Reading an antibody interface on an acyl carrier protein

The binder, an antibody Fv, covers a helical stretch of an Oxalobacteraceae acyl carrier protein, where hydrophobic and acidic side chains mingle, along with the neighbouring loops. All structures and binding effects here come from computation, not experiment.

Target: MQLANIKERIATCLEKNLDTDRQKLLSDTPFTDLDYDSLTMAEIIFMLEDEFNVKFDNVSSNDYPTNLTDLAKQIQQLLPSGAEVSTASTVPVGTMLQPGAQQC

Starting design: VH: EVQLVQSGAEVKKPGESLKISCKGSGYDSNRLIIGWVRQMPGKGLEWMGVILFRNGDIRYSPSFQGQVTISADKSISTAYLQWSSLKASDTAMYYCARTEFEWLPSGIQLGMDVWGKGTTVTVSS VL: QSVLTQPPSASGTPGQRVTISCSGSSSNIGASYVYWYQQLPGTAPKLFIYRNNERPSGVPDRFSGSKSGTSASLAISGLRSEDEADYYCAAWDFSLQMVVFGTGTKVTVL

Computed backbone of the complex, before any changes:
């Protein structure tokens, strides 16, 4: 999957669920400058694991993502080669969300 | 200060349903992250899963996915653990714990810094 | 199934240093911070060490943690009778996507 498409999907997900300025995300504003705290980062990680059907793994990367591009690159590395993710946003099988929980 | 108050001991028969509760007090319920831990008699600790109250996101241990239901009602700061059909092997102590999530260069962290006193569940014929 | 391996017991006399090992893998201790919990008989666990070697407020400084590679260690210096408890290490496992606990170590004060 192309990095630009991953970035757009993440920006859409965060804009919808966190009411974050899309342009600030796409300009790689550091997450600390967006006042994302640890709870917000936990929510982001879980939402993106579900959206992209990936599991974040520090073994593949030793760097904490600080902006949208960093996060998108980590997701790109975690996606299987030749794997396709539906363009329609859905909760993957095996994801457990409480009824009424927000999705990308 | 955060306190976690768990529901009282339960004695049930196999096949019965059960829902136990964990009520948090002392801070904003939207910021609660509650994990569940099982301890079978004479055994160690087993992580069952976690729920983020603000958005309702749940993560289960693979061993417990499909075996229990974790939920919350953030309007009353309460997390739940629920079985649709209890087995004798569900006999255990069940703890809830406030979980601190951090994504750091050294890894993802789920520390449990405040614990409830536990709910004893006994399932026998 | 992957649990962190601890010795089932450890013992010492008052004033001695006791060390508890915790053996894991690259998918858990090797990639994540280690936490330690004390469980006194009949009570809930209590967080004693977080982020490998930090103590919450109220935990005595005679408790110390360390981590090297895929193993961690809890040391209790100046052992006291009130330290008699079960001790569990814990870490996030990226392969299993869960918290894994150690098998537990019963510390006995002789």

Binder residues carry HC (heavy chain) or LC (light chain), numbered sequentially along each chain; unprefixed residues are the target's. Each mutant is built on, and compared with, the best design so far, called the incumbent.

1. Problem: Does HC L52W, in CDR-H2, leave predicted binding unchanged? Solution: No, it falls sharply. The leucine rests against E43 and F46, whereas the tryptophan mutant cannot be placed reliably on the target. The large ring probably lacks room. The starting design stays.

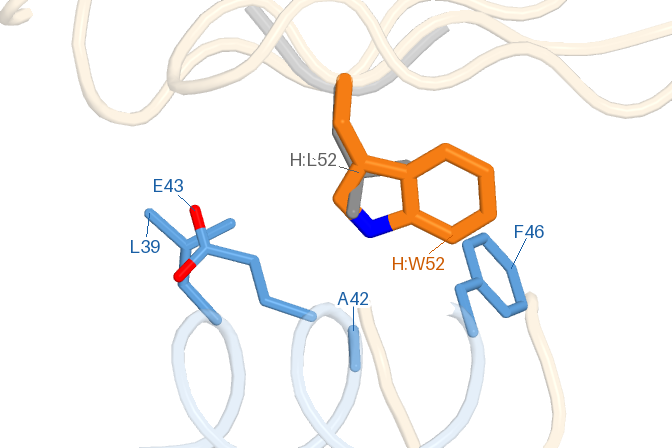
HC L52W is laid onto the earlier pose near L39, A42, E43 and F46, with the old side chain gray, the new one orange and target residues blue. In every panel, a dashed line is a polar contact in that particular model; only those that persist from model to model count as bonds in the text.

2. Problem: Do HC N55R and HC G56N, in CDR-H2, improve predicted binding? Solution: Yes, it rises. The pose shifts: HC 55 trades E43 for M47 and Q102, and HC 56 exchanges a backbone hydrogen bond to Q98 for contact with G100. Longer side chains may reach this edge better, though neither replacement is tested alone. Both are carried forward.

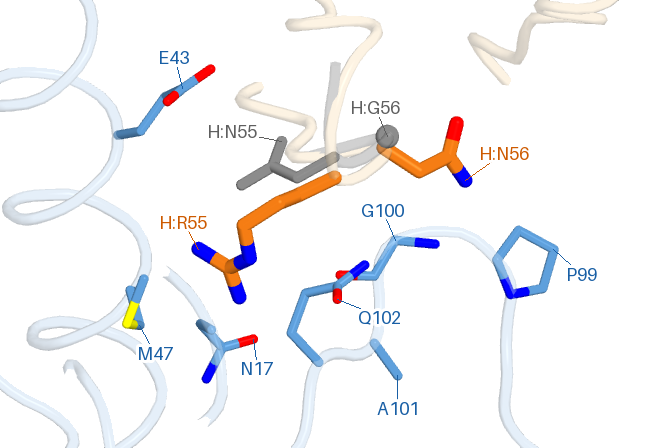
HC N55R and HC G56N are shown with E43, M47, G100 and Q102.

3. Problem: Is the binder expected to bind better with HC R55K and HC I58V, in CDR-H2? Solution: No, worse. The lysine hydrogen-bonds to the N17 backbone but gives up arginine's packing on M47 and Q102. HC 58 has no lasting target contact either way. The lost packing may matter, but the blame cannot be assigned.

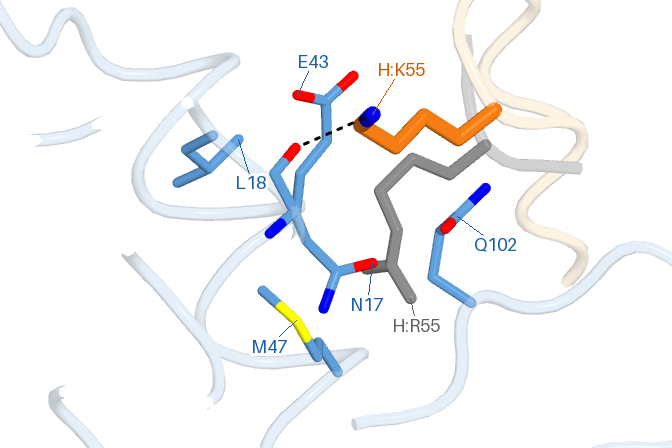
HC R55K is shown with N17, M47 and Q102.

4. Problem: Will the target be held less tightly in the model after HC P105L, in CDR-H3? Solution: No, about as tightly. Leucine keeps proline's contact with Y64, while the backbone hydrogen bond moves from S61 to N58. Proline's rigid ring seems dispensable, but the incumbent stays.

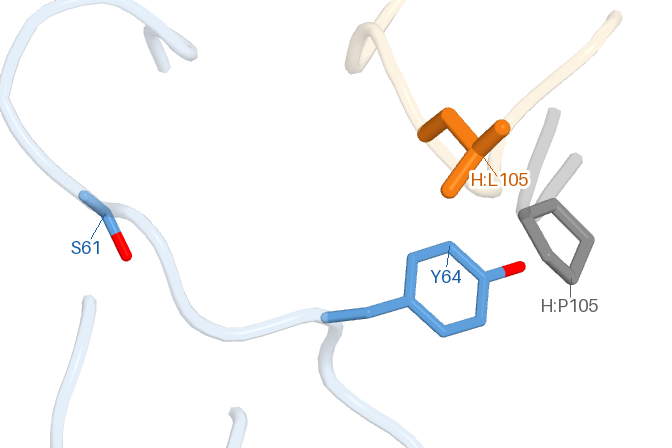
HC P105L is shown with S61 and Y64.

5. Problem: Does HC W103F, in CDR-H3, strengthen or weaken the modelled complex? Solution: Neither, appreciably. Phenylalanine loses V59 and P65 but keeps M41, I45 and Y64, including the backbone hydrogen bond to Y64. A smaller aromatic ring apparently covers the core of this hydrophobic patch well enough.

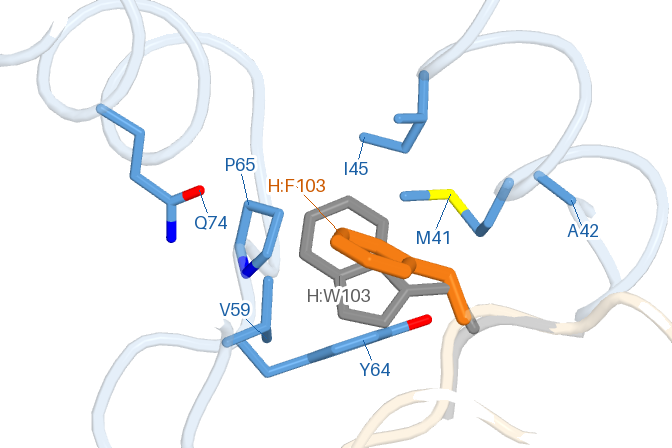
HC W103F is shown with M41, I45, V59, Y64 and P65.

6. Problem: Determine whether HC R31Y (CDR-H1) with LC F94V (CDR-L3) retains, exceeds or falls short of the incumbent's predicted binding. Solution: It falls short. Tyrosine still touches L39 but cannot form arginine's salt bridge to D37. Valine only grazes F56 and D57, whereas phenylalanine lies against D57, N58 and V59. Either loss could be responsible.

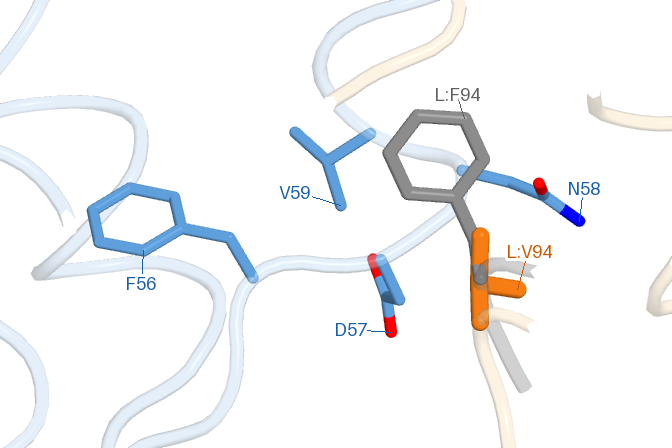
LC F94V is shown with F56, D57, N58 and V59.

7. Problem: Do HC R55K and HC R59E, in CDR-H2, leave computed binding unchanged? Solution: Yes, roughly, but in a different pose. The lysine leaves M47 and Q102 for N17 and E43. HC 59 loses F46 and its salt bridges to E49 and D50, and now lies near the like-charged D37. These contacts do not explain the even result.

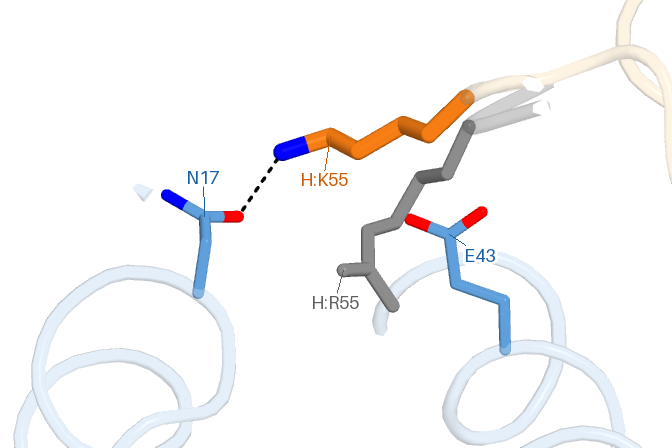
HC R55K is shown with N17 and E43, the old binder laid onto the new pose.

8. Problem: Do HC P105G and HC S106F, in CDR-H3, improve predicted binding? Solution: Yes, it goes up, and the pose shifts. Glycine merely brushes the target loop, giving up proline's packing on Y64 and backbone bond to S61. Where serine has no lasting contact, phenylalanine meets F56, P65, D70, L71 and Q74. A more flexible loop and added burial could both contribute. The pair joins the incumbent.

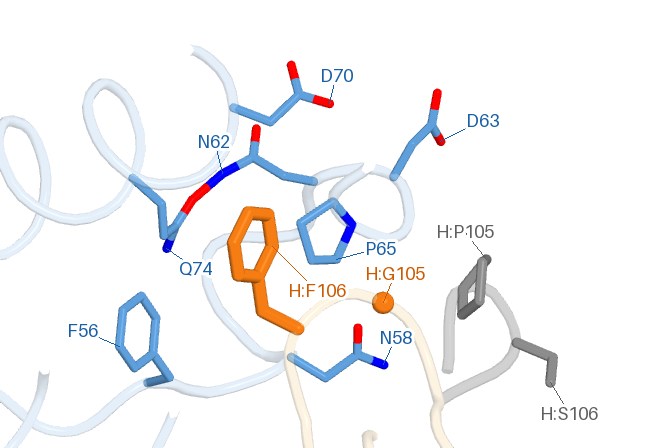
HC P105G and HC S106F are shown with F56, P65, D70 and Q74, the old binder laid onto the new pose.

9. Problem: Is the binder expected to bind better with HC D57L, in CDR-H2? Solution: Yes, better. The aspartate touches F46 but sits close to the negative E43. Leucine nestles against E43, F46, M47 and Q102, and HC R55 gains a salt bridge to E43. Removing repulsion while covering hydrophobic surface probably explains the gain. This replacement is kept.

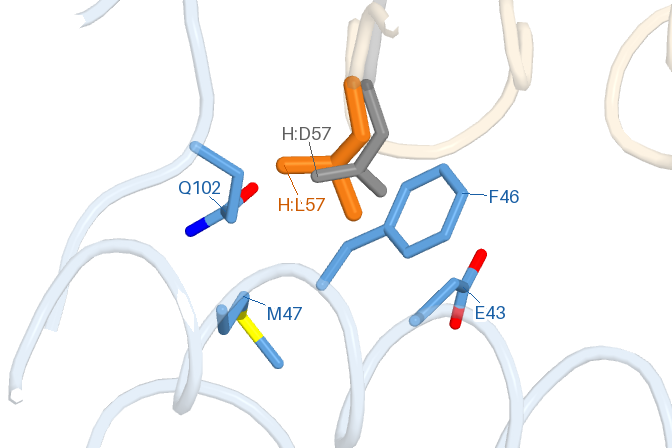
HC D57L is shown with E43, F46, M47 and Q102.

10. Problem: Will the target be held less tightly in the model after HC L104G, in CDR-H3? Solution: No, about equally. The position's backbone hydrogen bond switches from N58 to Y64. Since leucine engages the target through its main chain, its side chain seems expendable.

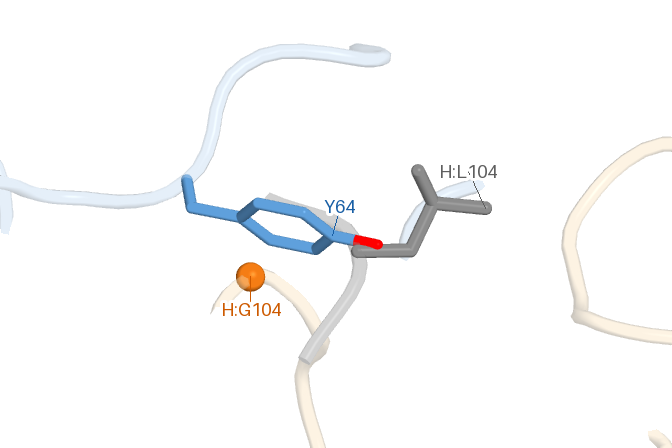
HC L104G is shown with Y64, the old binder laid onto the new pose.

11. Problem: Do HC I58D (CDR-H2) and HC F106W (CDR-H3) strengthen or weaken the modelled complex? Solution: Neither, to any clear degree. Aspartate keeps the contact with Q98 and adds a hydrogen bond to it. Tryptophan covers much the same patch as phenylalanine, with new hydrogen bonds to N58 and the D63 backbone. These bonds may only repay the cost of displacing water.

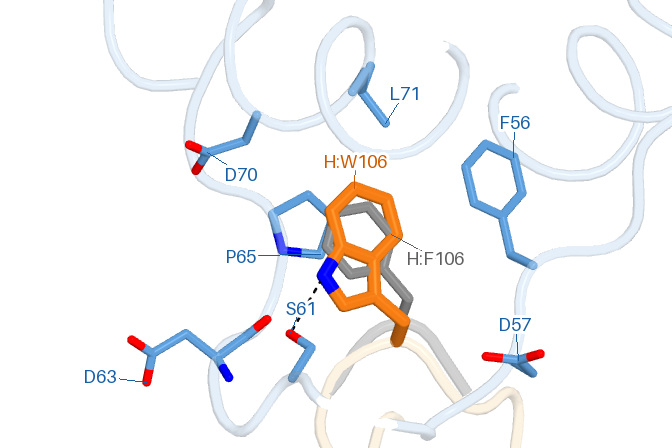
HC F106W is shown with F56, D63, P65, D70 and L71.

12. Problem: Determine whether HC F101Y with HC F106S, in CDR-H3, retains, exceeds or falls short of the incumbent's predicted binding. Solution: It roughly retains it. Tyrosine touches A42 as phenylalanine does. Serine replaces the ring's broad packing with hydrogen bonds to Q74 and the D57 backbone. That cautions against crediting HC F106 alone for mutant 8.

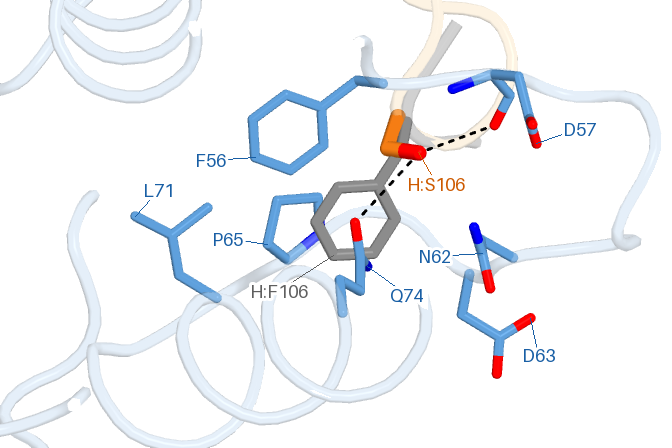
HC F106S is shown with F56, D57, P65, L71 and Q74.

13. Problem: Do HC L52N (CDR-H2) and HC G107D (CDR-H3) leave computed binding unchanged? Solution: No, it drops steeply. Asparagine hydrogen-bonds to E43 but loses leucine's packing on A42 and F46. Aspartate hydrogen-bonds to N58, which glycine only skims. Together with mutant 1, this suggests HC 52 needs a medium-sized hydrophobe, although the added charge at HC 107 may also hurt.

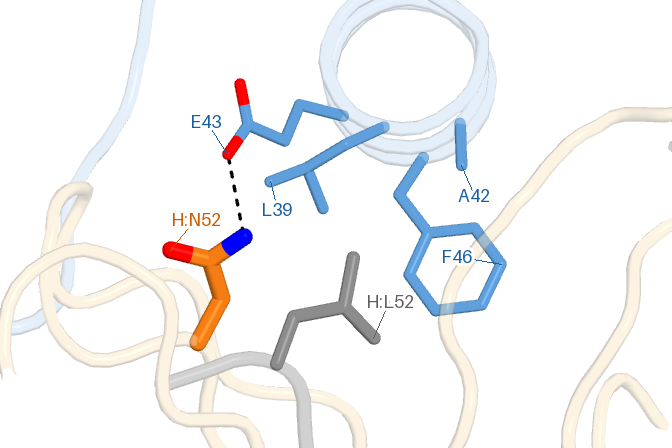
HC L52N is shown with L39, A42, E43 and F46.

14. Problem: Do HC F106D and HC I108Y, in CDR-H3, improve predicted binding? Solution: No, it stays about level. Aspartate abandons the patch around F56 and L71 and just grazes N58. Tyrosine only brushes F46, whereas isoleucine rests on I45 and F46. HC W103 gains P65 and LC F94 gains V59, but the contacts leave this tolerance largely unexplained.

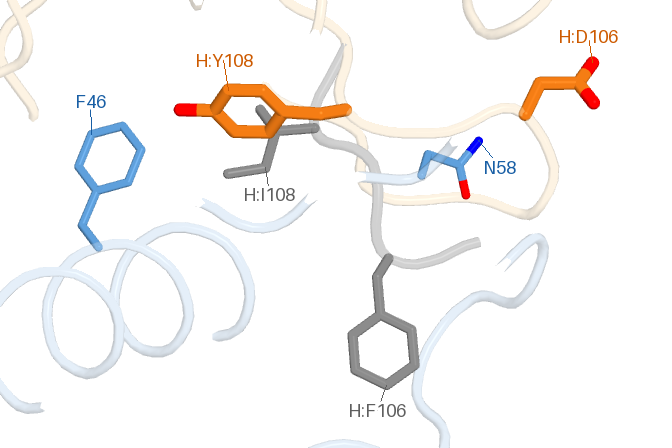
HC F106D and HC I108Y are shown with F46 and N58, the old binder laid onto the new pose.

15. Problem: Is the binder expected to bind better with HC R59H (CDR-H2) and LC F94D (CDR-L3)? Solution: No, far worse. Histidine still touches F46 but loses the hydrogen bond to its backbone and the salt bridges to E49 and D50. Aspartate hydrogen-bonds to the N58 backbone but puts negative charge beside D57. Lost attraction and new repulsion may combine, though mutant 7 tolerates losing HC R59 in another pose.

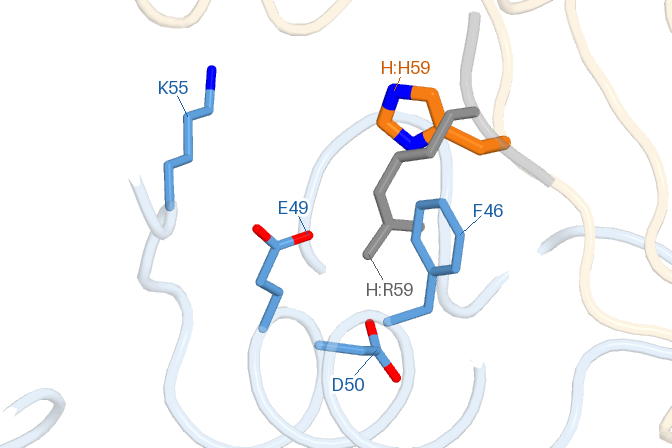
HC R59H is shown with F46, E49, D50 and K55.

The best design overall is mutant 9, carrying HC N55R, HC G56N, HC D57L, HC P105G and HC S106F. Its interface is confidently modelled, and it is predicted to bind far better than the start.

Final design: VH: EVQLVQSGAEVKKPGESLKISCKGSGYDSNRLIIGWVRQMPGKGLEWMGVILFRRNLIRYSPSFQGQVTISADKSISTAYLQWSSLKASDTAMYYCARTEFEWLGFGIQLGMDVWGKGTTVTVSS VL: QSVLTQPPSASGTPGQRVTISCSGSSSNIGASYVYWYQQLPGTAPKLFIYRNNERPSGVPDRFSGSKSGTSASLAISGLRSEDEADYYCAAWDFSLQMVVFGTGTKVTVL

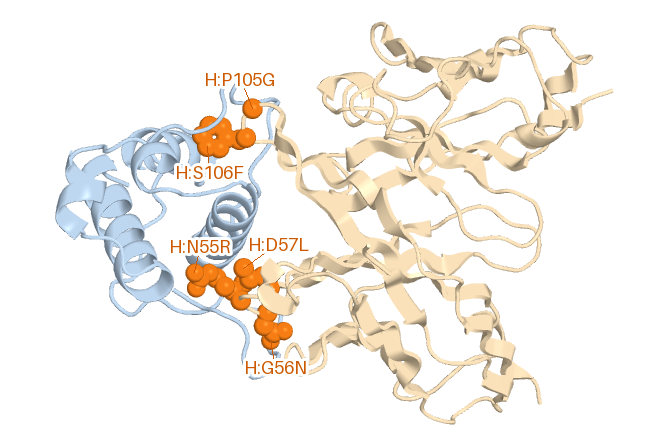
The final complex has the target in pale blue, the binder in pale orange and the side chains that differ from the start as orange spheres.

What does this target want? The predictions favor medium-sized hydrophobes over A42, F46 and M47, supplied by HC L52 and HC L57, and an aromatic ring at HC 103 against M41, I45 and Y64. They favor keeping arginines at HC 31, 54, 55 and 59, facing the acidic D37, E43, E49 and D50, and phenylalanine at LC 94, although none of these is tested alone. HC 104 to 106 are more forgiving. The predictions disfavor a bulky ring at HC 52 and an acid at HC 57. With less certainty, they also warn against a polar residue at HC 52, a small or acidic one at LC 94, and trading hydrophobic packing in CDR-H2 for hydrogen bonds.